The starting design is a 65-residue minibinder, two helices joined by a short loop, set against a GDYXXLXY domain-containing protein from Paenochrobactrum. The target sequence may represent just one domain.

Target: MKMSAKYLYGAAVVTALLQTGVLFAGIEKRAQILRYGQDIVVQTSRVDPRDLMRGDYVILGYDFSEFAQSAVKDATDDYSGDVYVAVKKGDDGLWHMSRASIKPFDDLSADEVQIKGETVYPIWLQSGGNVRLRFGVERYYVPEGEGLAIEGELSENNITAILAVSKEGIAQIKALQNKGAKMYQEPLY

Starting binder: DDDDDDDDDEEEVVEELEKLVEAQFNSNISLIKKYFSPDESEEMLEEAKELQRIEMKIISELVSQ

All structures and binding outcomes here are computed predictions, not measurements.

The binder's helices lie along a helical stretch of the target, from Ala5 to Arg30. Its loop and the start of its second helix reach the target's Gly136 to Tyr141. Each mutant is built on the best design so far, called the reference, and compared with it. Swaps are always in the binder, and target residues are marked as such.

The mutant p.Leu17Ala + p.Asp39Ser + p.Glu55Arg alters Leu17 and Glu55, which rest on target Leu8 and Thr15, and Asp39, which forms a salt bridge with target Arg139 and hydrogen bonds to the backbone there. Against the reference, predicted binding is worse. No reliable pose emerges. Losing the aspartate's charge is a plausible cause, though the swaps cannot be separated.

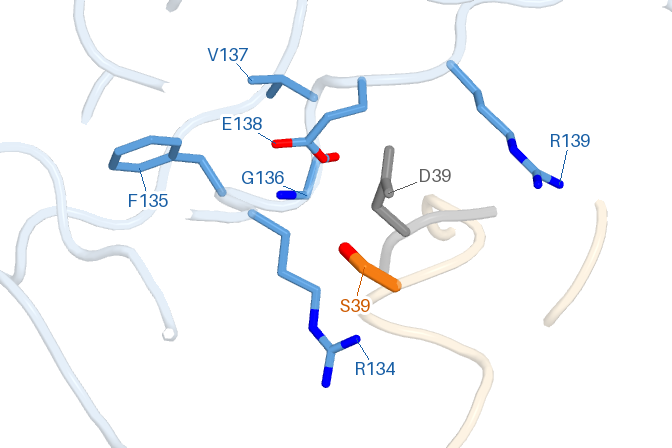
The p.Asp39Ser swap beside target Arg134 to Arg139, with the old side chain gray, the new one orange and target residues blue. The close-ups each come from a single predicted structure, whose polar contacts are dashed; a bond that most other predictions lack is treated as absent in the text.

In p.Leu17Phe + p.Phe36Gln + p.Pro38Tyr, Leu17 changes along with loop residue Phe36, which lies against target Gly26, Ile27 and Arg30, and Pro38, nestled among target Tyr57, Arg139, Tyr140 and Tyr141. This mutant is predicted to bind worse. Its placement is uncertain; glutamine may supply too little nonpolar surface, and tyrosine too much bulk.

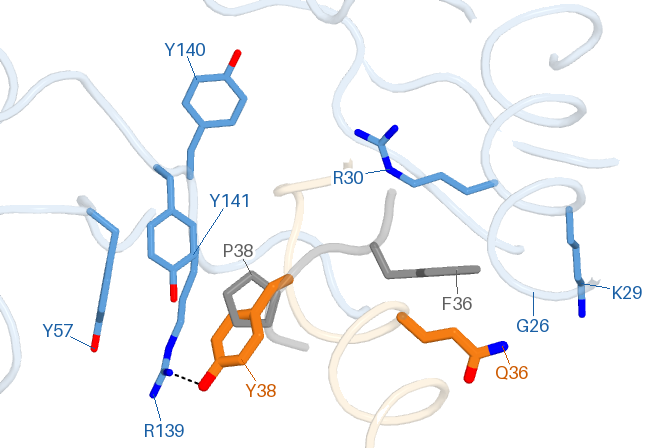
The p.Pro38Tyr and p.Phe36Gln swaps, with target residues including Arg30, Tyr57 and Tyr141.

Next, p.Asn28Val + p.Pro38Val + p.Ser41Asn replaces Pro38, Asn28, which touches target Leu23, and Ser41, which hydrogen bonds to target Tyr141. Modeled binding gets worse, with no dependable pose. Valine is near proline in size, so the ring's shape and rigidity may matter, although either companion swap could be responsible.

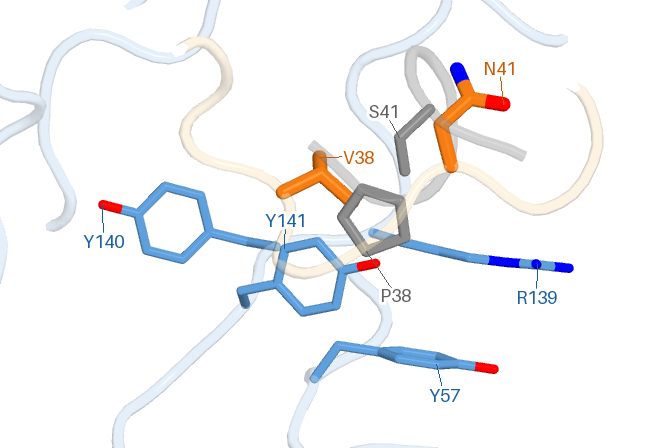
The p.Pro38Val and p.Ser41Asn swaps, overlaid on the reference pose near target Tyr57 and Arg139 to Tyr141.

The mutant p.Asn28Leu + p.Pro38Trp + p.Leu51Thr revisits Asn28 and Pro38 and changes Leu51, a second-helix neighbor of target Gln19. Predicted binding goes down. The complex is again unresolved. Every replacement of Pro38 has accompanied this result, suggesting a site that suits a compact ring at the start of a helix.

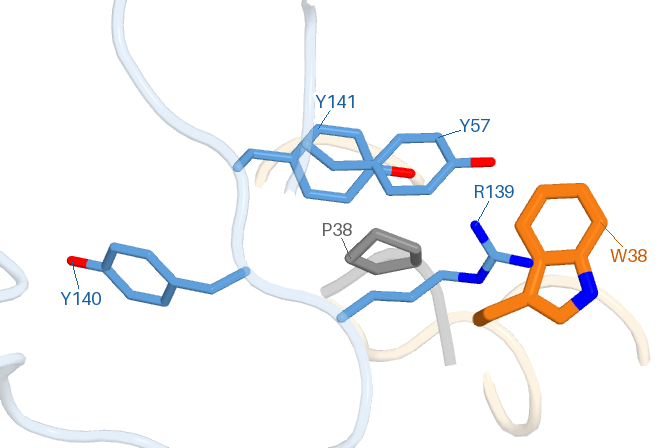
The p.Pro38Trp swap beside target Tyr57 and Arg139 to Tyr141.

In p.Glu16Asp + p.Tyr35Arg + p.Asp39Gln, the swaps remove Asp39, Glu16, which hydrogen bonds to target Tyr9, and Tyr35, which leans on target Ile27 and Arg30. The combination disfavors binding in the model, and no trustworthy pose remains. Glutamine cannot form a salt bridge, and a new arginine might repel target Arg30.

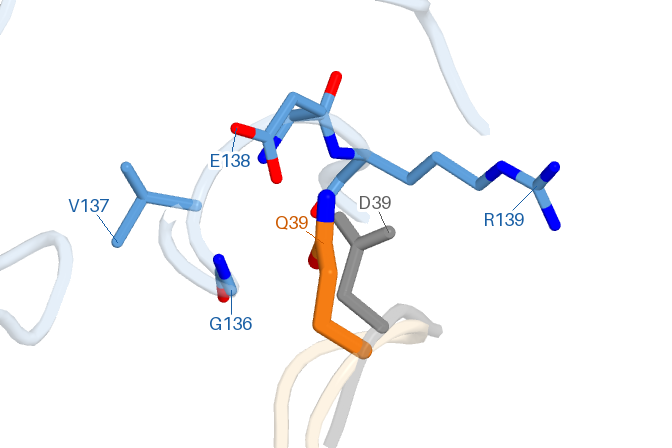
The p.Asp39Gln swap, overlaid on the reference pose beside target Gly136 to Arg139.

The single swap p.Gln24His changes a first-helix residue resting on target Ala16. Introducing it improves predicted binding, and the mutant becomes the reference. His24 keeps that contact and adds a hydrogen bond to target Thr20, while Phe36 gains target Leu23 and Leu51 gains target Thr15. The rigid imidazole probably suits a patch offering both nonpolar surface and a hydroxyl.

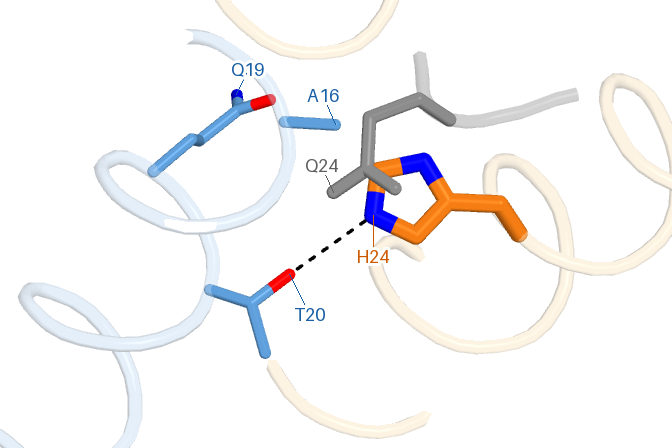
The p.Gln24His swap with target Ala16, Gln19 and Thr20.

With p.Glu55Gln, the residue replaced only grazes target Ala12 and Ala16 in the current reference. Predicted binding is equivalent, so the swap is not kept. Gln55 brushes target Ala12, Thr15 and Gln19, and the charge here appears dispensable.

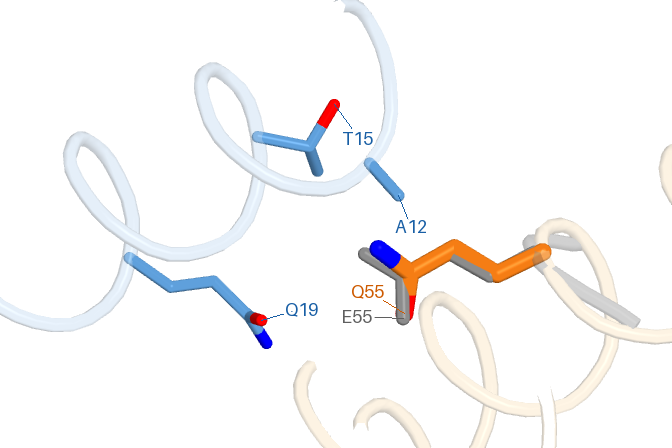
The p.Glu55Gln swap near target Ala12, Thr15 and Gln19, with the old binder overlaid on the new pose.

The mutant p.Asp39Ala + p.Glu42Arg + p.Glu47Asp changes both acids paired with target Arg139, plus Glu47, whose backbone hydrogen bonds to target Gln19. It is predicted to bind far worse and cannot be placed with confidence. Removing both negative partners and adding a positive charge probably turns attraction into repulsion.

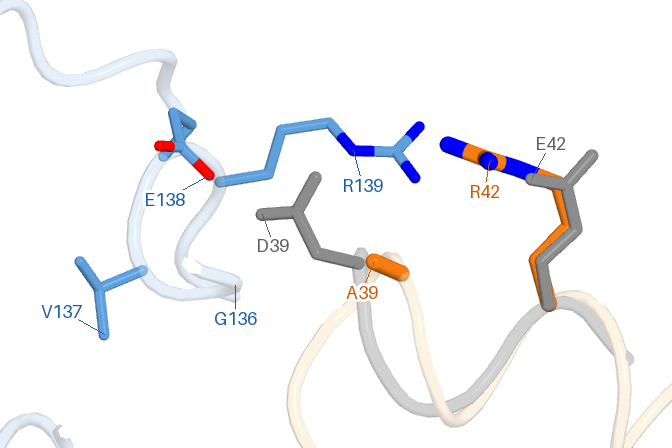
The p.Asp39Ala and p.Glu42Arg swaps, overlaid on the reference pose beside target Gly136 to Arg139.

In p.Glu10Ile + p.Leu17Ile + p.Leu51Trp, Glu10 has no stable contact, Leu17 now touches target Tyr9, and Leu51 spans target Thr15, Ala16 and Gln19. Modeled binding gets better, giving a new reference. Ile10 skims target Met3 and Ala5, Ile17 meets target Leu8 and Tyr9, and Trp51 lies on target Gln19. Elsewhere, Glu16 hydrogen bonds to target Tyr9, although Phe36 loses target Leu23. Better nonpolar fit between the helices may explain the shared gain.

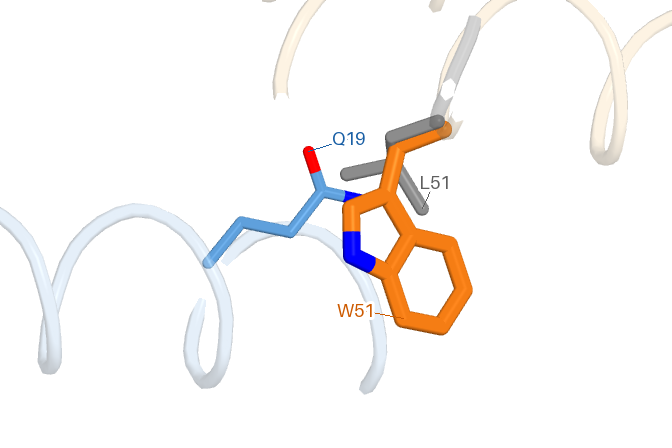
The p.Leu51Trp swap beside target Gln19, with the old binder overlaid on the new pose.

The mutant p.Glu16Ser + p.Glu42Thr + p.Glu55Ser shortens three glutamates. Glu16 bonds to target Tyr9, Glu42 currently has no steady partner, and Glu55 touches target Thr15 and hydrogen bonds to target Gln19. Predicted binding goes down. Ser16 preserves its hydrogen bond, but Thr42 and Ser55 hold no contact. Lost reach at position 55 may contribute, as may the lower helix propensity of serine and threonine.

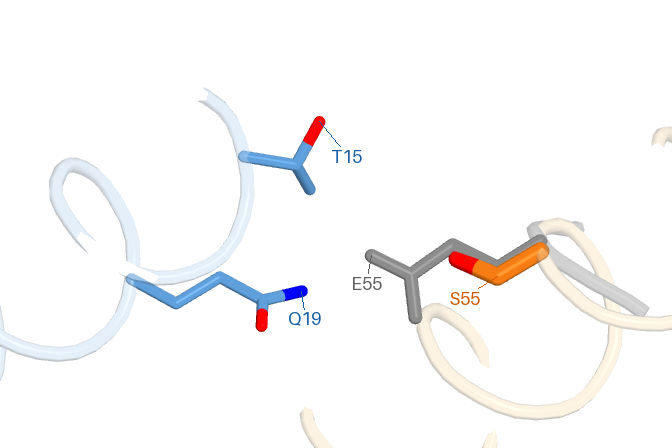
The p.Glu55Ser swap with target Thr15 and Gln19.

The swap p.Ser27Ala affects a first-helix residue with no lasting target contact. Its influence on predicted binding is neutral, and the reference stands. Ala27 also stays clear of the target, which probably explains the indifference.

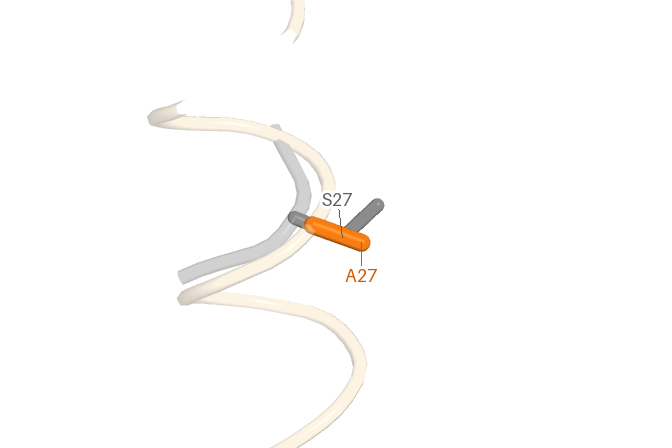
The p.Ser27Ala swap, with no target residue near enough to draw.

In p.Asp8Glu + p.Glu40Gln + p.Leu45Ile, Asp8 is unengaged, Glu40 hydrogen bonds to target Gln172, and Leu45 grazes target Tyr141. Introducing these swaps improves predicted binding, and all are carried forward. Gln40 retains the hydrogen bond, while Glu8 and Ile45 make no steady contact. The contacts do not explain the gain.

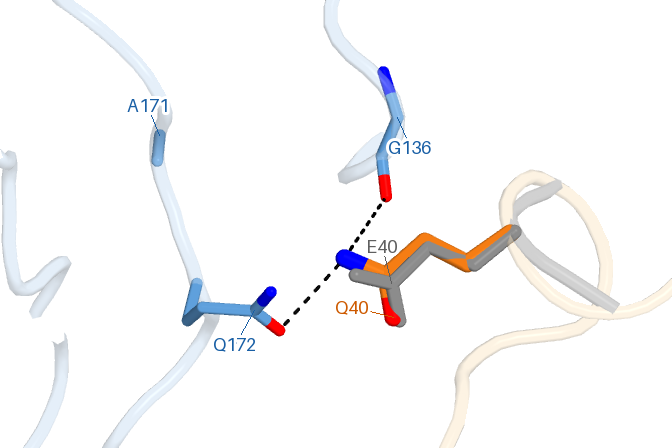
The p.Glu40Gln swap with target Gly136, Ala171 and Gln172.

The mutant p.Asp6Arg + p.Asp7Ser + p.Asp39Tyr changes Asp6, which brushes target Lys2, the unengaged Asp7, and Asp39, still paired with target Arg139. Against the reference, predicted binding is far worse, with no credible pose. Because the other positions are peripheral, suspicion falls on Asp39. Small, polar and aromatic replacements have all accompanied a lost pose, suggesting that its carboxylate matters despite nearby target Glu138.

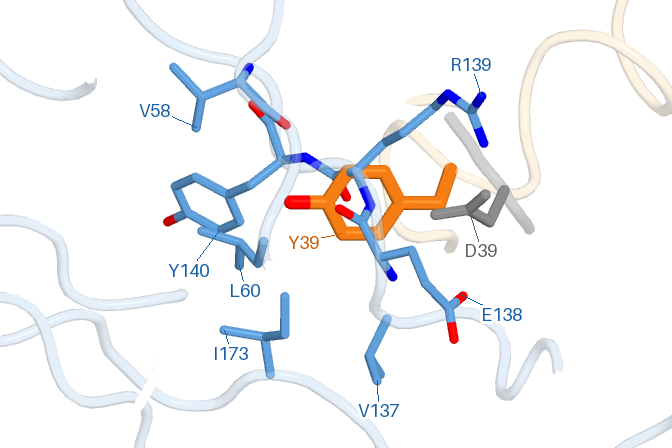
The p.Asp39Tyr swap, overlaid on the reference pose among target residues including Glu138, Arg139 and Tyr140.

In p.Asp4Gln + p.Leu20Met + p.Phe36Ile, Asp4 is free of the target, Leu20 skims target Tyr9, and Phe36 covers target Gly26, Ile27 and Arg30. This mutant is expected to bind worse. Gln4 remains free and Met20 settles on target Tyr9, but Ile36 reaches only target Ile27. Nearby, Lys33 loses target Tyr141 and Tyr35 no longer packs against target Arg30. The broad aromatic ring may therefore help seat the whole loop region.

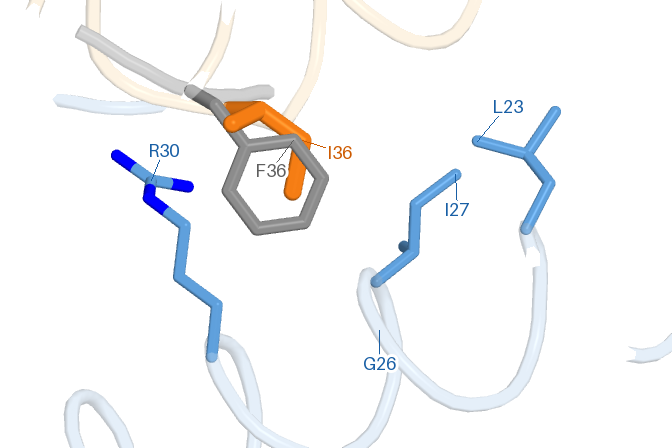
The p.Phe36Ile swap with target Leu23, Gly26, Ile27 and Arg30.

The mutant p.Phe25Leu + p.Glu55Gln + p.Ile59Leu changes Phe25 and Ile59, neither in steady contact, and Glu55, which engages target Thr15 and Gln19. Modeled binding gets better, and this becomes the reference. Leu25 stays uninvolved, Gln55 keeps only target Thr15, and Leu59 reaches target Leu8. His24 gains a hydrogen bond to target Gln19, and the Pro38 backbone gains one to target Arg139. These adjustments may add up, but no single swap can be credited.

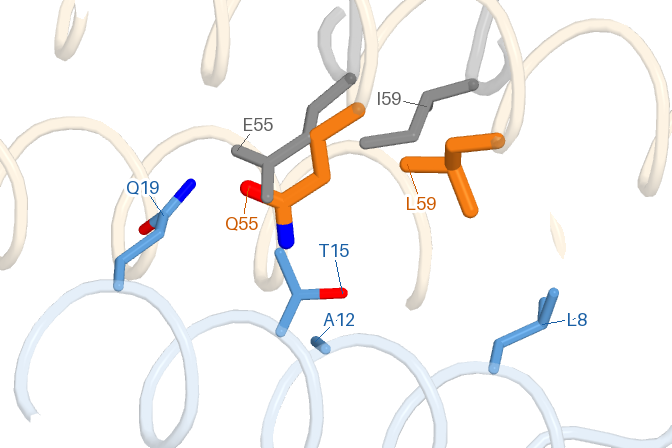
The p.Glu55Gln and p.Ile59Leu swaps with target Leu8, Ala12, Thr15 and Gln19.

In p.Asp6Glu + p.Ser27Ala + p.Leu59Ile, only Leu59 has a steady partner, target Leu8. Predicted binding stays put, as does the reference. Glu6 and Ala27 are unengaged, Ile59 merely grazes target Leu8, and His24 loses its bond to target Gln19. Neither weakened contact seems decisive, which argues against attributing the preceding gain to Leu59 alone.

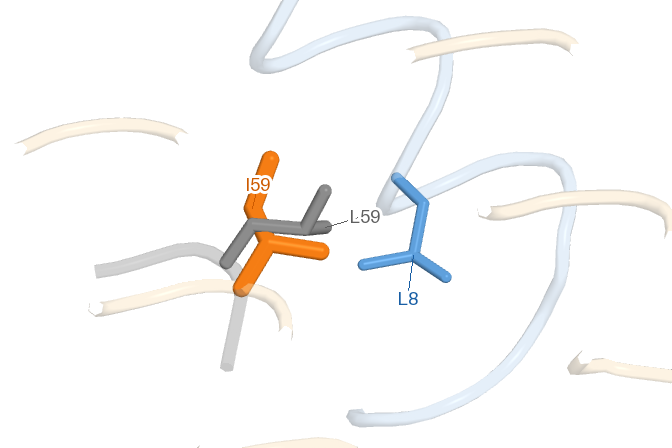
The p.Leu59Ile swap beside target Leu8.

The mutant p.Asn26Gln + p.Ile58Phe + p.Leu59Ile replaces the unengaged Asn26 and Ile58, together with Leu59 on target Leu8. The effect on predicted binding is neutral, and the swaps are dropped. Gln26 makes no stable contact, Phe58 brushes target Ala11 and Thr15, and Ile59 shifts to target Ala11 and Ala12. Trp51 gains target Thr15, while His24 loses its bond to target Gln19. The contacts appear to be redistributed without net benefit.

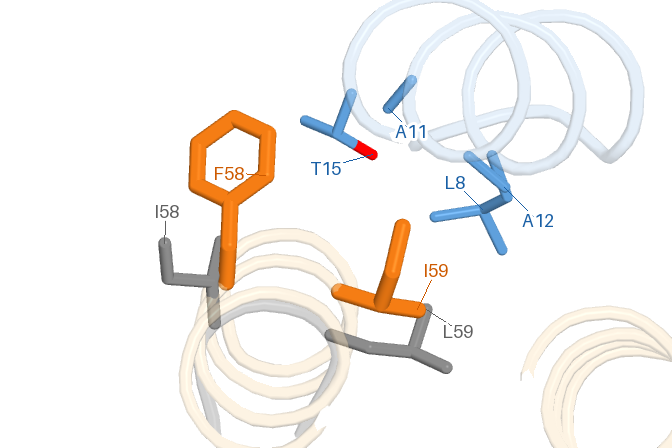
The p.Leu59Ile and p.Ile58Phe swaps with target Leu8, Ala11, Ala12 and Thr15.

The best design overall carries p.Asp8Glu + p.Glu10Ile + p.Leu17Ile + p.Gln24His + p.Phe25Leu + p.Glu40Gln + p.Leu45Ile + p.Leu51Trp + p.Glu55Gln + p.Ile59Leu. It is predicted to bind far better than the starting design, with a confidently modeled interface.

Final binder: DDDDDDDEDIEEVVEEIEKLVEAHLNSNISLIKKYFSPDQSEEMIEEAKEWQRIQMKILSELVSQ

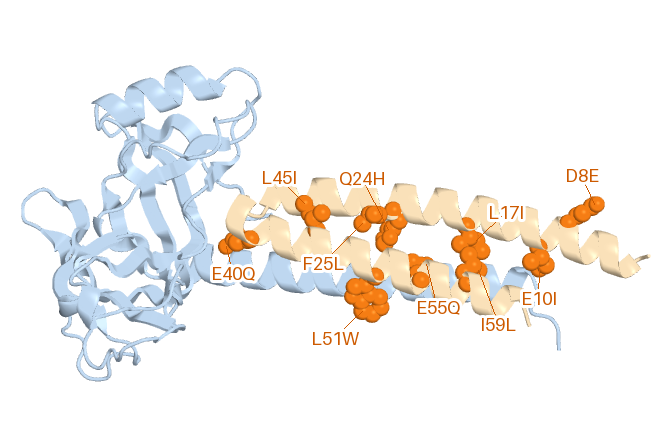
The final complex, target pale blue and binder pale orange, with side chains that differ from the start as orange spheres.

For this target, the predictions favor conserving the binder's loop and the turn that follows. That means aromatic Tyr35 and Phe36 against target Ile27 and Arg30, compact Pro38 among the target's tyrosines, and acidic Asp39, supported by Glu42, at target Arg139. Polar Gln40 and Ser41 supply hydrogen bonds to target Gln172 and Tyr141. The evidence here comes from combined swaps, so individual contributions remain inferred.

Along the helices, the predictions favor aliphatic side chains at binder positions 13, 17, 59, 62 and 63 around target Leu8, and at 31 and 32 against target Leu23. Position 16 offers a hydrogen bond to target Tyr9. Histidine at 24, the only gain traced to a single swap, bonds to target Gln19 and Thr20. Position 55 accepts glutamate or glutamine, and 59 leucine or isoleucine. The changes to avoid are replacing Pro38 or Asp39, removing the ring at 36, putting positive charge beside target Arg139 and, more tentatively, shortening the side chain at 55.